# Minibinder design review: a phosphotransferase-family target

The target was a phosphotransferase-family protein from Dikarya, or possibly one domain of it.

Target sequence: MQYSVPTTTHTSSLPTTSLTSSIMTRTVYLLIYSSPLFPAHWALWIPSLHDPTIGKRLHVEGDASNGFEIAFIRNYVLDVTSRPHQSLPLAEVADHHVLDVNGDGSPSSDSIAHDDLERVLLSVPAPGASLVSSSSQGPRKRVQIQNCQTWLSDAVAALVEHGIMNQSALQIIDNAPKN

Starting binder: NSGEKLEELKRIVKTEYPQIAKEHPGEDLAPVEDLIRLANMLYNVLKDDPDALEELLEIIIELVKQGKTTAKDLKEAMQKVKDKHGVEFDIPLQ

Predicted complex (target, then binder):
């Protein structure tokens, strides 16, 4: 049997499930990297349509003493890292909000939005330095520490507010492993 | 000087520590990347207290060489330097 042809001809209207791809979605994952010293690092992970082992990783990089920057990692290959990690399904997002940025296929990093989801992420300020330098004088008030998890929580809230993610993503973030 | 100690710590963490960490299986030791991150944070947080910074980096170098790089070990090192030098800073470790 020709693999490419006969199934479609039967057709008999079952193409309706295929042809309703206007409800096609992309799965956005929360990617969690555990650490023995620091709280876990969180990122959004979106596998590409053409190869689910490659995708984009959207997060902030830095630390609380130096501050953070938004980084969009393109053509990230999830399975090459030896660091302990897990991924949790976070949301189904309508396909038109997500564009794969393939370029020449090699890994890269930028902070330029290529789709609606990334534009919302850029509207959420990356945390600045929240640990102050030491002083041998003067009181130091404890400031609420900002990190990649606080940014990602705010980013998911922004995505929900813009209608890109369902509110259920907020519960998943609230319950996600922080360590 | 503190800059020299920072570079010394980073070199030991990158070149000697991987083998040392393998000799302590089953312990929850900090990986190379976390120790480098901690060193950079300490350099920034203690930039106004160079004597405290240099001593803390020396203590961490010794801890790294001994394979004593759990969060508890590193918290104790930081607290010792805070107490001795009368400095305050807070790097939240697990």
């Amino acid at each position: 049997m020709q693999y490419s042809v006969p199934t479609t001809t039967h057709t008999s209207s079952l193409p309706t499930t295929s042809l309703t791809s206007s409800i096609m979605t992309r799965t956005v994952y929360l990617l969690i990297y555990s650490s023995p010293l620091f709280p876990a690092h969180w990122a959004l992970w979106i596998p590409s349509l053409h190869d689910p082992t490659i995708g984009k990783r959207l997060h902030v990089e830095g630390d609380a003493s130096n501050g953070f920057e938004i980084a969009f990692i393109r053509n990230y290959v999830l399975d090459v890292t030896s660091r302990p990690h897990q991924s949790l399904p976070l949301a189904e997002v309508a396909d038109h909000h997500v564009l794969d940025v393939n370029g020449d296929g090699s890994p890269s990093s930028d902070s330029i939005a290529h789709d609606d989801l990334e534009r919302v992420l850029l509207s959420v300020p990356a945390p600045g330095a929240s640990l102050v330098s030491s002083s041998s004088q003067g009181p130091r008030k404890r400031v609420q520490i900002q990190n990649c998890q606080t940014w990602l929580s705010d980013a998911v809230a922004a995505l929900v507010e813009h209608g890109i993610m369902n509110q259920s993503a907020l519960q998943i973030i609230d319950n996600a492993p922080k360590n | 000087n503190s800059g020299e100690k920072l570079e010394e710590l980073k070199r030991i963490v990158k070149t000697e520590y991987p083998q040392i960490a393998k000799e302590h299986p089953g312990e929850d030791l900090a990986p190379v990347e976390d120790l480098i991150r901690l060193a950079n944070m300490l350099y920034n947080v203690l930039k106004d207290d160079p004597d405290a910074l240099e001593e803390l980096l020396e203590i961490i170098i010794e801890l790294v060489k001994q394979g004593k790089t759990t969060a508890k070990d590193l918290k104790e090192a930081m607290q010792k330097v805070k107490d001795k030098h009368g400095v305050e800073f807070d790097i939240p470790l697990q």

All structures and binding effects here were computed, not measured, and each verdict reflects how a predicted interface was judged.

## 1. A71G and F89Y

The first mutant carried A71G and F89Y, and was predicted to bind about as tightly as the starting design. Binder position 71, in helix 4, only grazed target P36 and L37 with or without its methyl group, while loop position 89 stayed on the fringe near target S134. Both sites were peripheral, which may explain the tolerance. The starting design remained the current lead.

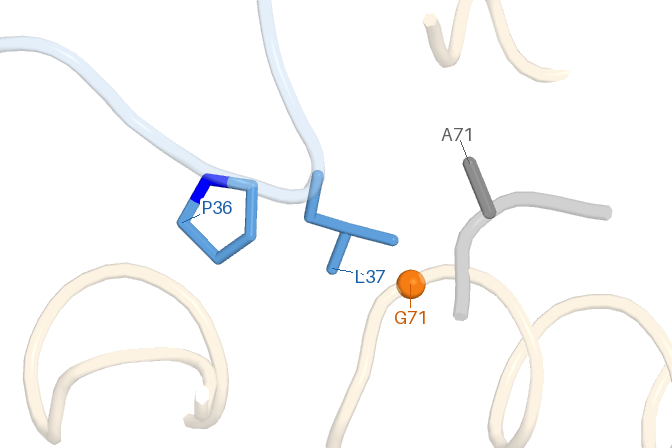
A71G beside target P36 and L37, with the old side chain gray, the new one orange and target residues blue. Here and below, any dashes link polar atoms that lie close in one sampled model; only those that persist from model to model count as bonds in the text.

## 2. E33F and A71E

E33F with A71E amounted to a predicted loss for binding, and was dropped. Phenylalanine in helix 2 gave up the salt bridge from binder E33 to target R83 and found no lasting partner. Binder E71 set a charge against hydrophobic target L37. Either mismatch could have been responsible.

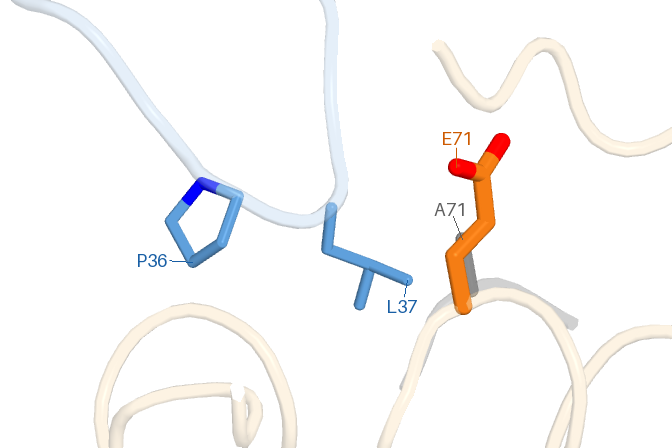
A71E beside target P36 and L37.

## 3. M41Y and E88D

The M41Y and E88D mutant appeared, in the prediction, to bind far less strongly than the current lead. Binder M41 had rested against target F38 and D63, whereas loop residue E88 had only skimmed the target. The mutant could not be placed reliably, so crowding by the rigid tyrosine ring was only a possible explanation. The pair was discarded.

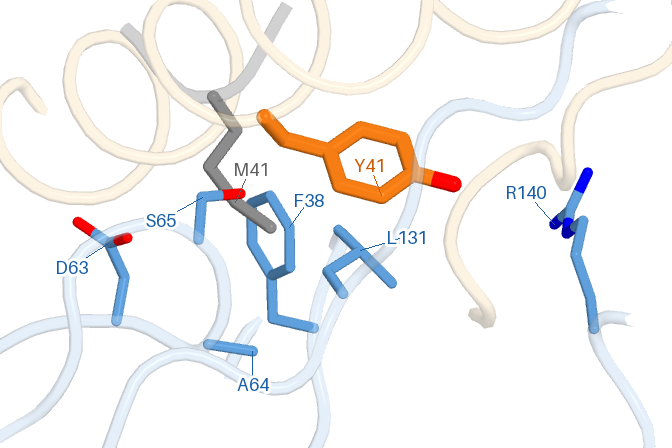
M41Y among target F38, D63, S65 and L131.

## 4. D34Q and L93T

D34Q and L93T were evaluated next, giving a far looser predicted binder than the current lead. Binder D34 had hydrogen-bonded to target S35 and formed a salt bridge with target R83; like binder L93, it had also lain against target L37 and F38. No dependable binding mode emerged. Losing the charge, the hydrophobic leucine or both plausibly undermined this patch, and neither mutation was kept.

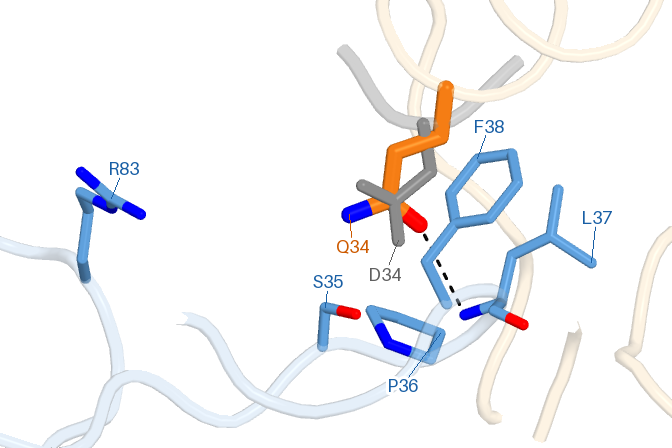
D34Q with target S35, L37, F38 and R83.

## 5. F89V and Q94N

Taken together, F89V and Q94N were a computed gain for binding. The shorter amide at the binder's C-terminus kept the hydrogen bonds to the backbone of target S35, L37 and F38, while binder position 89 lost its faint contact. Elsewhere, binder L38, V45 and D48 picked up target L37, L131 and S133, respectively. The smaller residues may have let the binder settle more closely, and this mutant became the current lead.

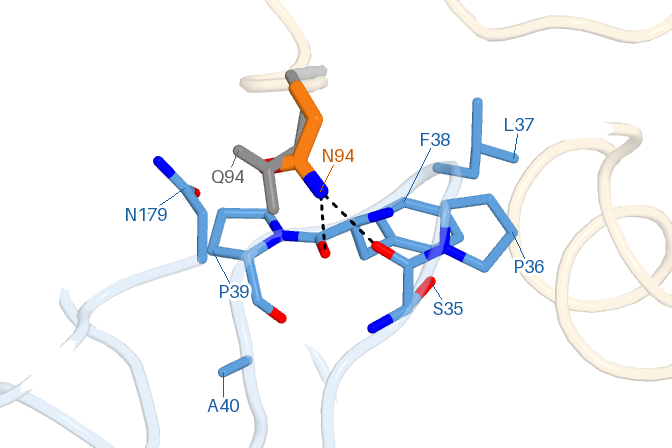
Q94N with target S35, L37, F38 and N179.

## 6. N44W and L93V

As modelled, the N44W and L93V mutant seemed to bind less strongly than the current lead, and was set aside. Tryptophan turned a glancing contact into packing against target S65 and L131, and valine still reached target L37 and F38. However, binder M41 left target D63, and binder D48 lost its hydrogen bond to target S133. The new packing may have come at its neighbors' expense.

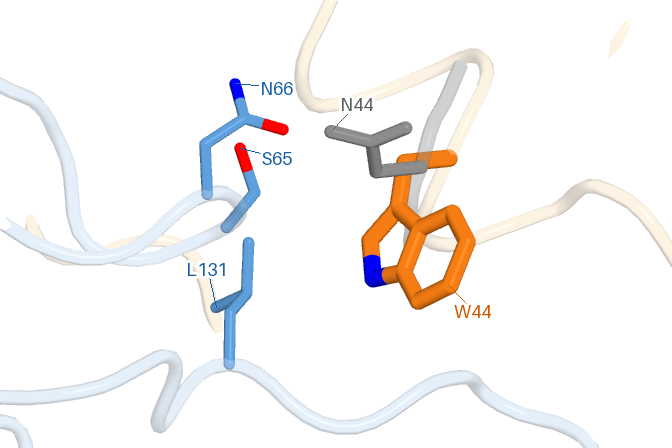
N44W with target S65, N66 and L131.

## 7. I91N and N94D

This mutant combined I91N and N94D, and was predicted to be a much looser binder than the current lead. Binder I91 had leaned on target L131, and binder N94 had hydrogen-bonded to the backbone around target L37. The complex could no longer be modelled with confidence. A polar group against leucine, or an extra charge unable to donate hydrogen bonds, could have unseated the tail. Both mutations were dropped.

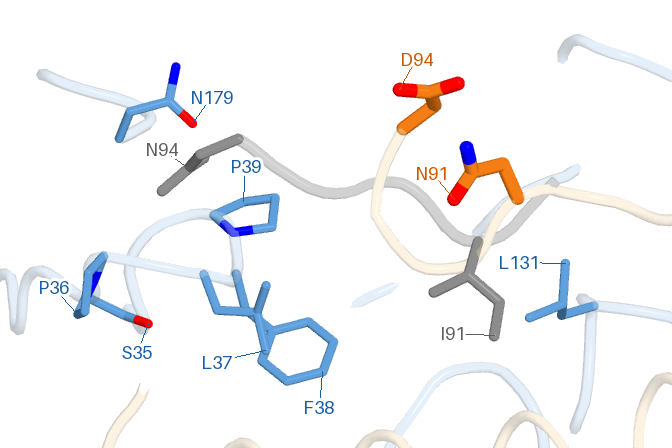
N94D and I91N laid onto the earlier design's pose, near target S35, L37, F38 and L131.

## 8. P31M and R37K

P31M with R37K came out as a predicted gain for binding. Methionine covered target L37 as well as P36, and lysine kept target F38 while reaching the acidic target D63. Binder D34 also gained a hydrogen bond to the backbone of target L37, although some other packing on that leucine was lost. Flexible hydrophobic cover and a better-placed positive charge may both have helped. The pair was carried forward in the current lead.

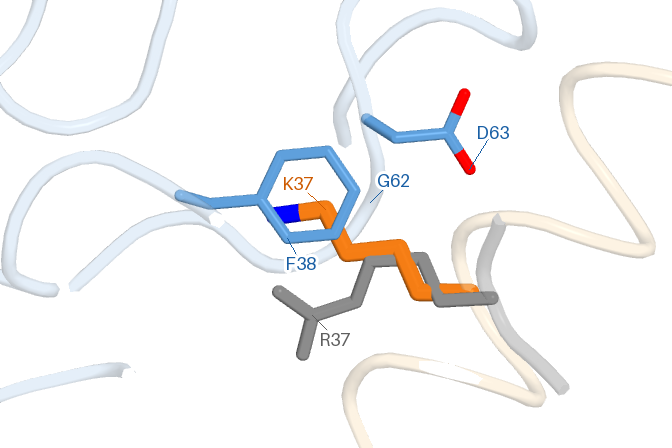
R37K with target F38, G62 and D63.

## 9. M31L and M41L

The M31L and M41L mutant looked, computationally, to bind about as strongly as the current lead, which stayed unchanged. Binder L31 still covered target P36 and L37, and binder L41 held target F38 and D63 but not S65. Medium-sized hydrophobic side chains seemed largely interchangeable at these helix 2 sites.

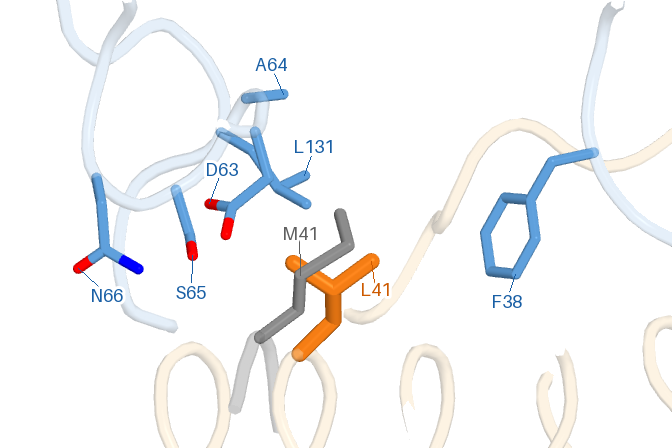
M41L among target F38, D63, S65 and L131.

## 10. L29E and V45I

With L29E and V45I under evaluation, the result was a tighter predicted binder than the current lead. Binder position 29 stayed at the edge of target S82 and R83, where a negative charge might be welcome, though no salt bridge formed. Isoleucine moved onto target S65, giving up valine's contact with target L131 and its hydrogen bonds to target S134, while binder P92 picked up that leucine. These contacts did not clearly explain the gain. The mutant became the current lead.

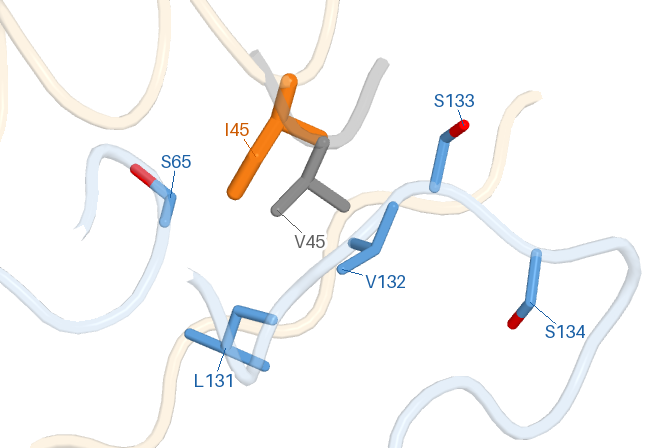
V45I with target S65, L131 and S134.

## 11. M41G and K75H

M41G with K75H read as a loss for predicted binding, and was not retained. Glycine made a backbone hydrogen bond to target S65 but surrendered methionine's packing on target F38, D63 and S65. Binder position 75 had no consistent contact in either form, so the missing methionine side chain was the likelier cause.

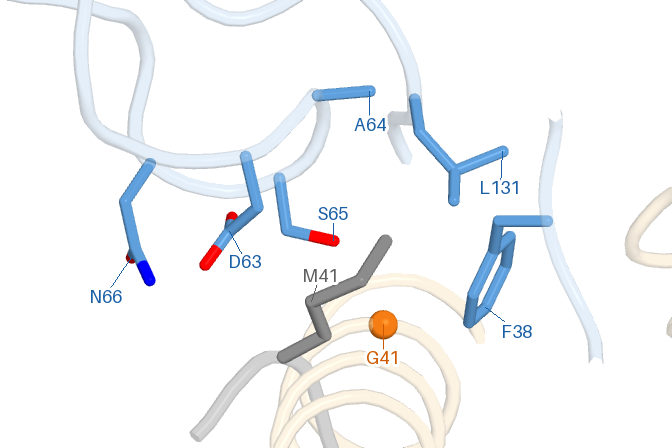
M41G among target F38, D63 and S65.

## 12. T70W and P92R

Modelling suggested that the T70W and P92R mutant bound far less strongly than the current lead. Binder position 70 only brushed target L37 before and after. Arginine abandoned proline's contact with target L131 and lay loosely near target L37, F38 and P39. A flexible, charged residue may have been a poor substitute for a ring that shaped the tail, though the tryptophan could also have contributed. Neither was kept.

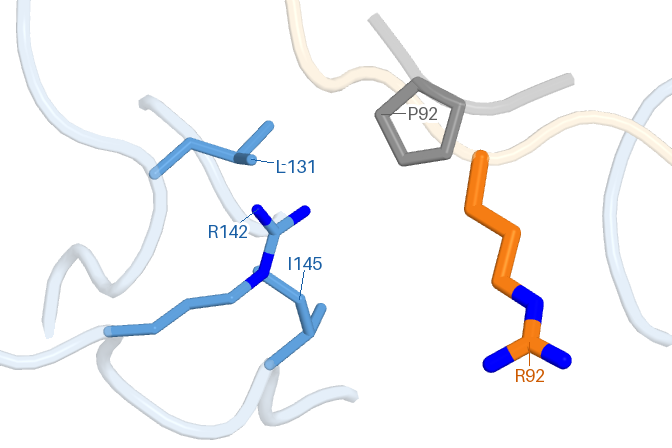
P92R with target L131, R142 and I145.

## 13. L38W and N44T

Here the mutations were L38W and N44T, and the computed result was a looser binder than the current lead. Binder W38 touched target F38 just as leucine had. Threonine hydrogen-bonded to target S65 but traded target N66 for L131 and V132, while binder M41 lost target D63 and S65. Helix 2 may have been pushed into a poorer seat, and the pair was left behind.

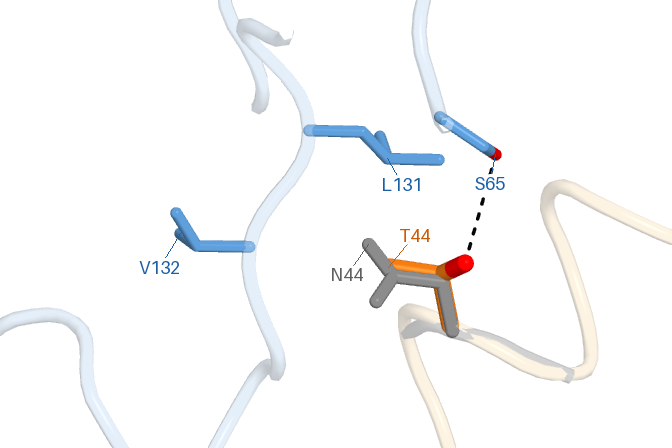
N44T with target S65, L131 and V132, the old binder laid onto the new pose.

## 14. A30F and E88T

On balance, A30F with E88T was a predicted loss for binding, and went no further. Phenylalanine added target S82 and P84 to alanine's contacts with target P36 and R83, while binder position 88 stayed marginal. Yet binder E33, N44 and P92 lost packing on target R83, N66 and L131, respectively. Local bulk may have disturbed the wider fit.

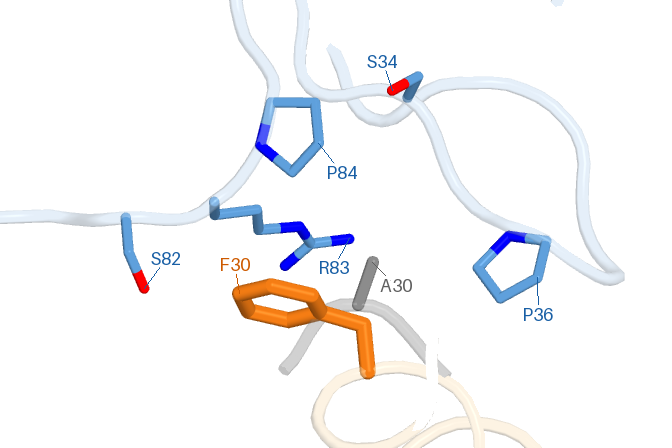
A30F with target P36, S82, R83 and P84.

## 15. D34F and E88Q

The D34F and E88Q mutant appeared to have far weaker predicted binding than the current lead, and was discarded. Binder D34 had hydrogen-bonded to target S35 and the backbone of target L37, which a phenyl ring cannot do, whereas binder E88 had hardly met the target. No trustworthy placement was found, but losing the aspartate was the more plausible cause, echoing mutant 4.

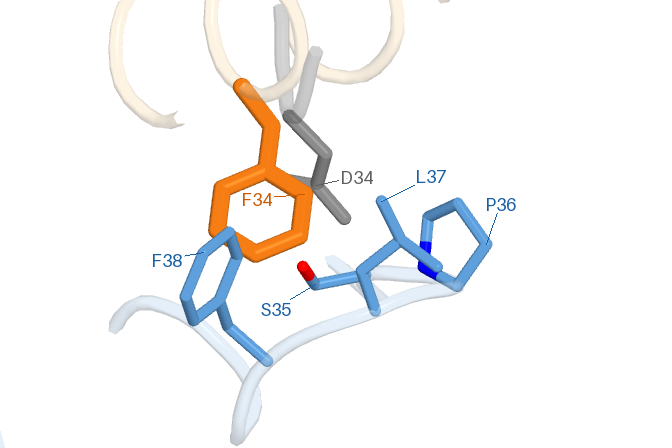
D34F laid onto the earlier design's pose, beside target S35, P36, L37 and F38.

## 16. A30G and L35F

A30G and L35F were assessed together, yielding a looser modelled binder than the current lead. Glycine lost target R83 and scarcely reached target P36, while binder F35 simply kept leucine's contact with target L37. The salt bridge from binder E33 to target R83 also disappeared. Glycine may have loosened this end of helix 2. Neither mutation was adopted.

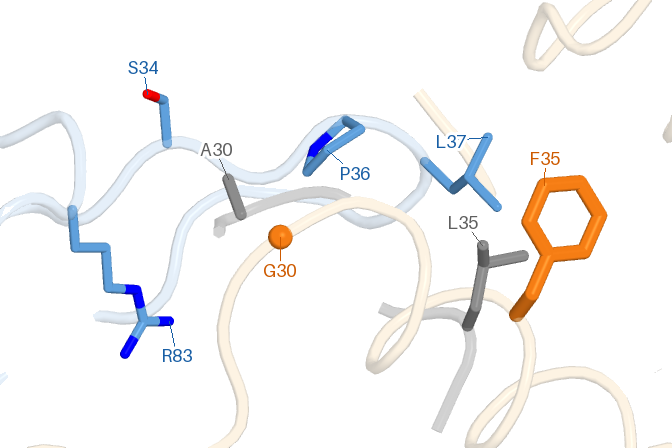
A30G and L35F with target P36, L37 and R83.

## 17. A30G and E88D

Pairing A30G with E88D counted as a computed loss for binding, leaving the current lead in place. Binder D88 gained a salt bridge to target R140, but glycine again shed alanine's packing, and binder E33 again lost target R83. The same pattern with a different partner mutation pointed toward A30G, without isolating it.

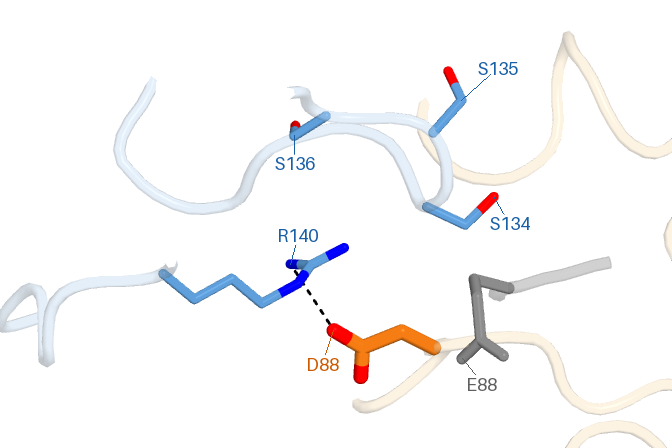
E88D with target S134, S135, S136 and R140.

## 18. M31W and A71M

By prediction, the M31W and A71M mutant seemed to bind much less strongly than the current lead, and was dropped. Tryptophan kept target P36 and L37, and binder M71 pressed on that same leucine, which alanine had only grazed. Binder E33 lost its packing on target R83. Crowding was possible, but the contacts did not account for so large a decline.

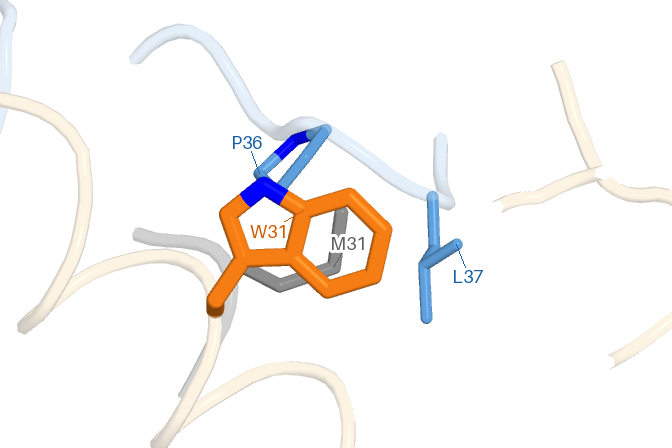
M31W beside target P36 and L37.

## The final design and what the target wants

Mutant 10 was the best design overall, carrying L29E, P31M, R37K, V45I, F89V and Q94N. Its interface was confidently modelled, and its predicted binding was far better than the starting design's.

Final binder: NSGEKLEELKRIVKTEYPQIAKEHPGEDEAMVEDLIKLANMLYNILKDDPDALEELLEIIIELVKQGKTTAKDLKEAMQKVKDKHGVEVDIPLN

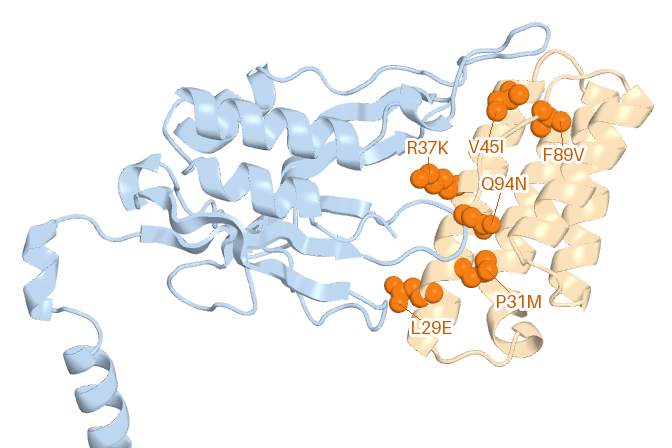
The whole final complex, with the target pale blue, the binder pale orange and side chains that differ from the start as orange spheres.

The predictions favored a binder that held the target's S35 to F38 loop with helix 2 and the C-terminal tail, supported by binder L74. Because mutations came in pairs, the preferences at single positions were inferences.

On helix 2, they favored D34 for hydrogen bonds to that loop, and a small A30 alongside an acidic E33 facing target R83. Methionine or leucine suited binder positions 31 and 41. Binder K37 fitted by target F38 and D63, and binder N44 and I45 by target S65. In the tail, they favored P92 against target L131, a hydrophobic L93 against target L37 and F38, and a neutral amide at position 94.

The predictions argued against replacing binder D34, placing glycine at 30 or 41, enlarging 71, or making the tail more polar or charged. Every mutant that put an aromatic residue on the binding face of helix 2 also had weaker predicted binding, even when it added contacts.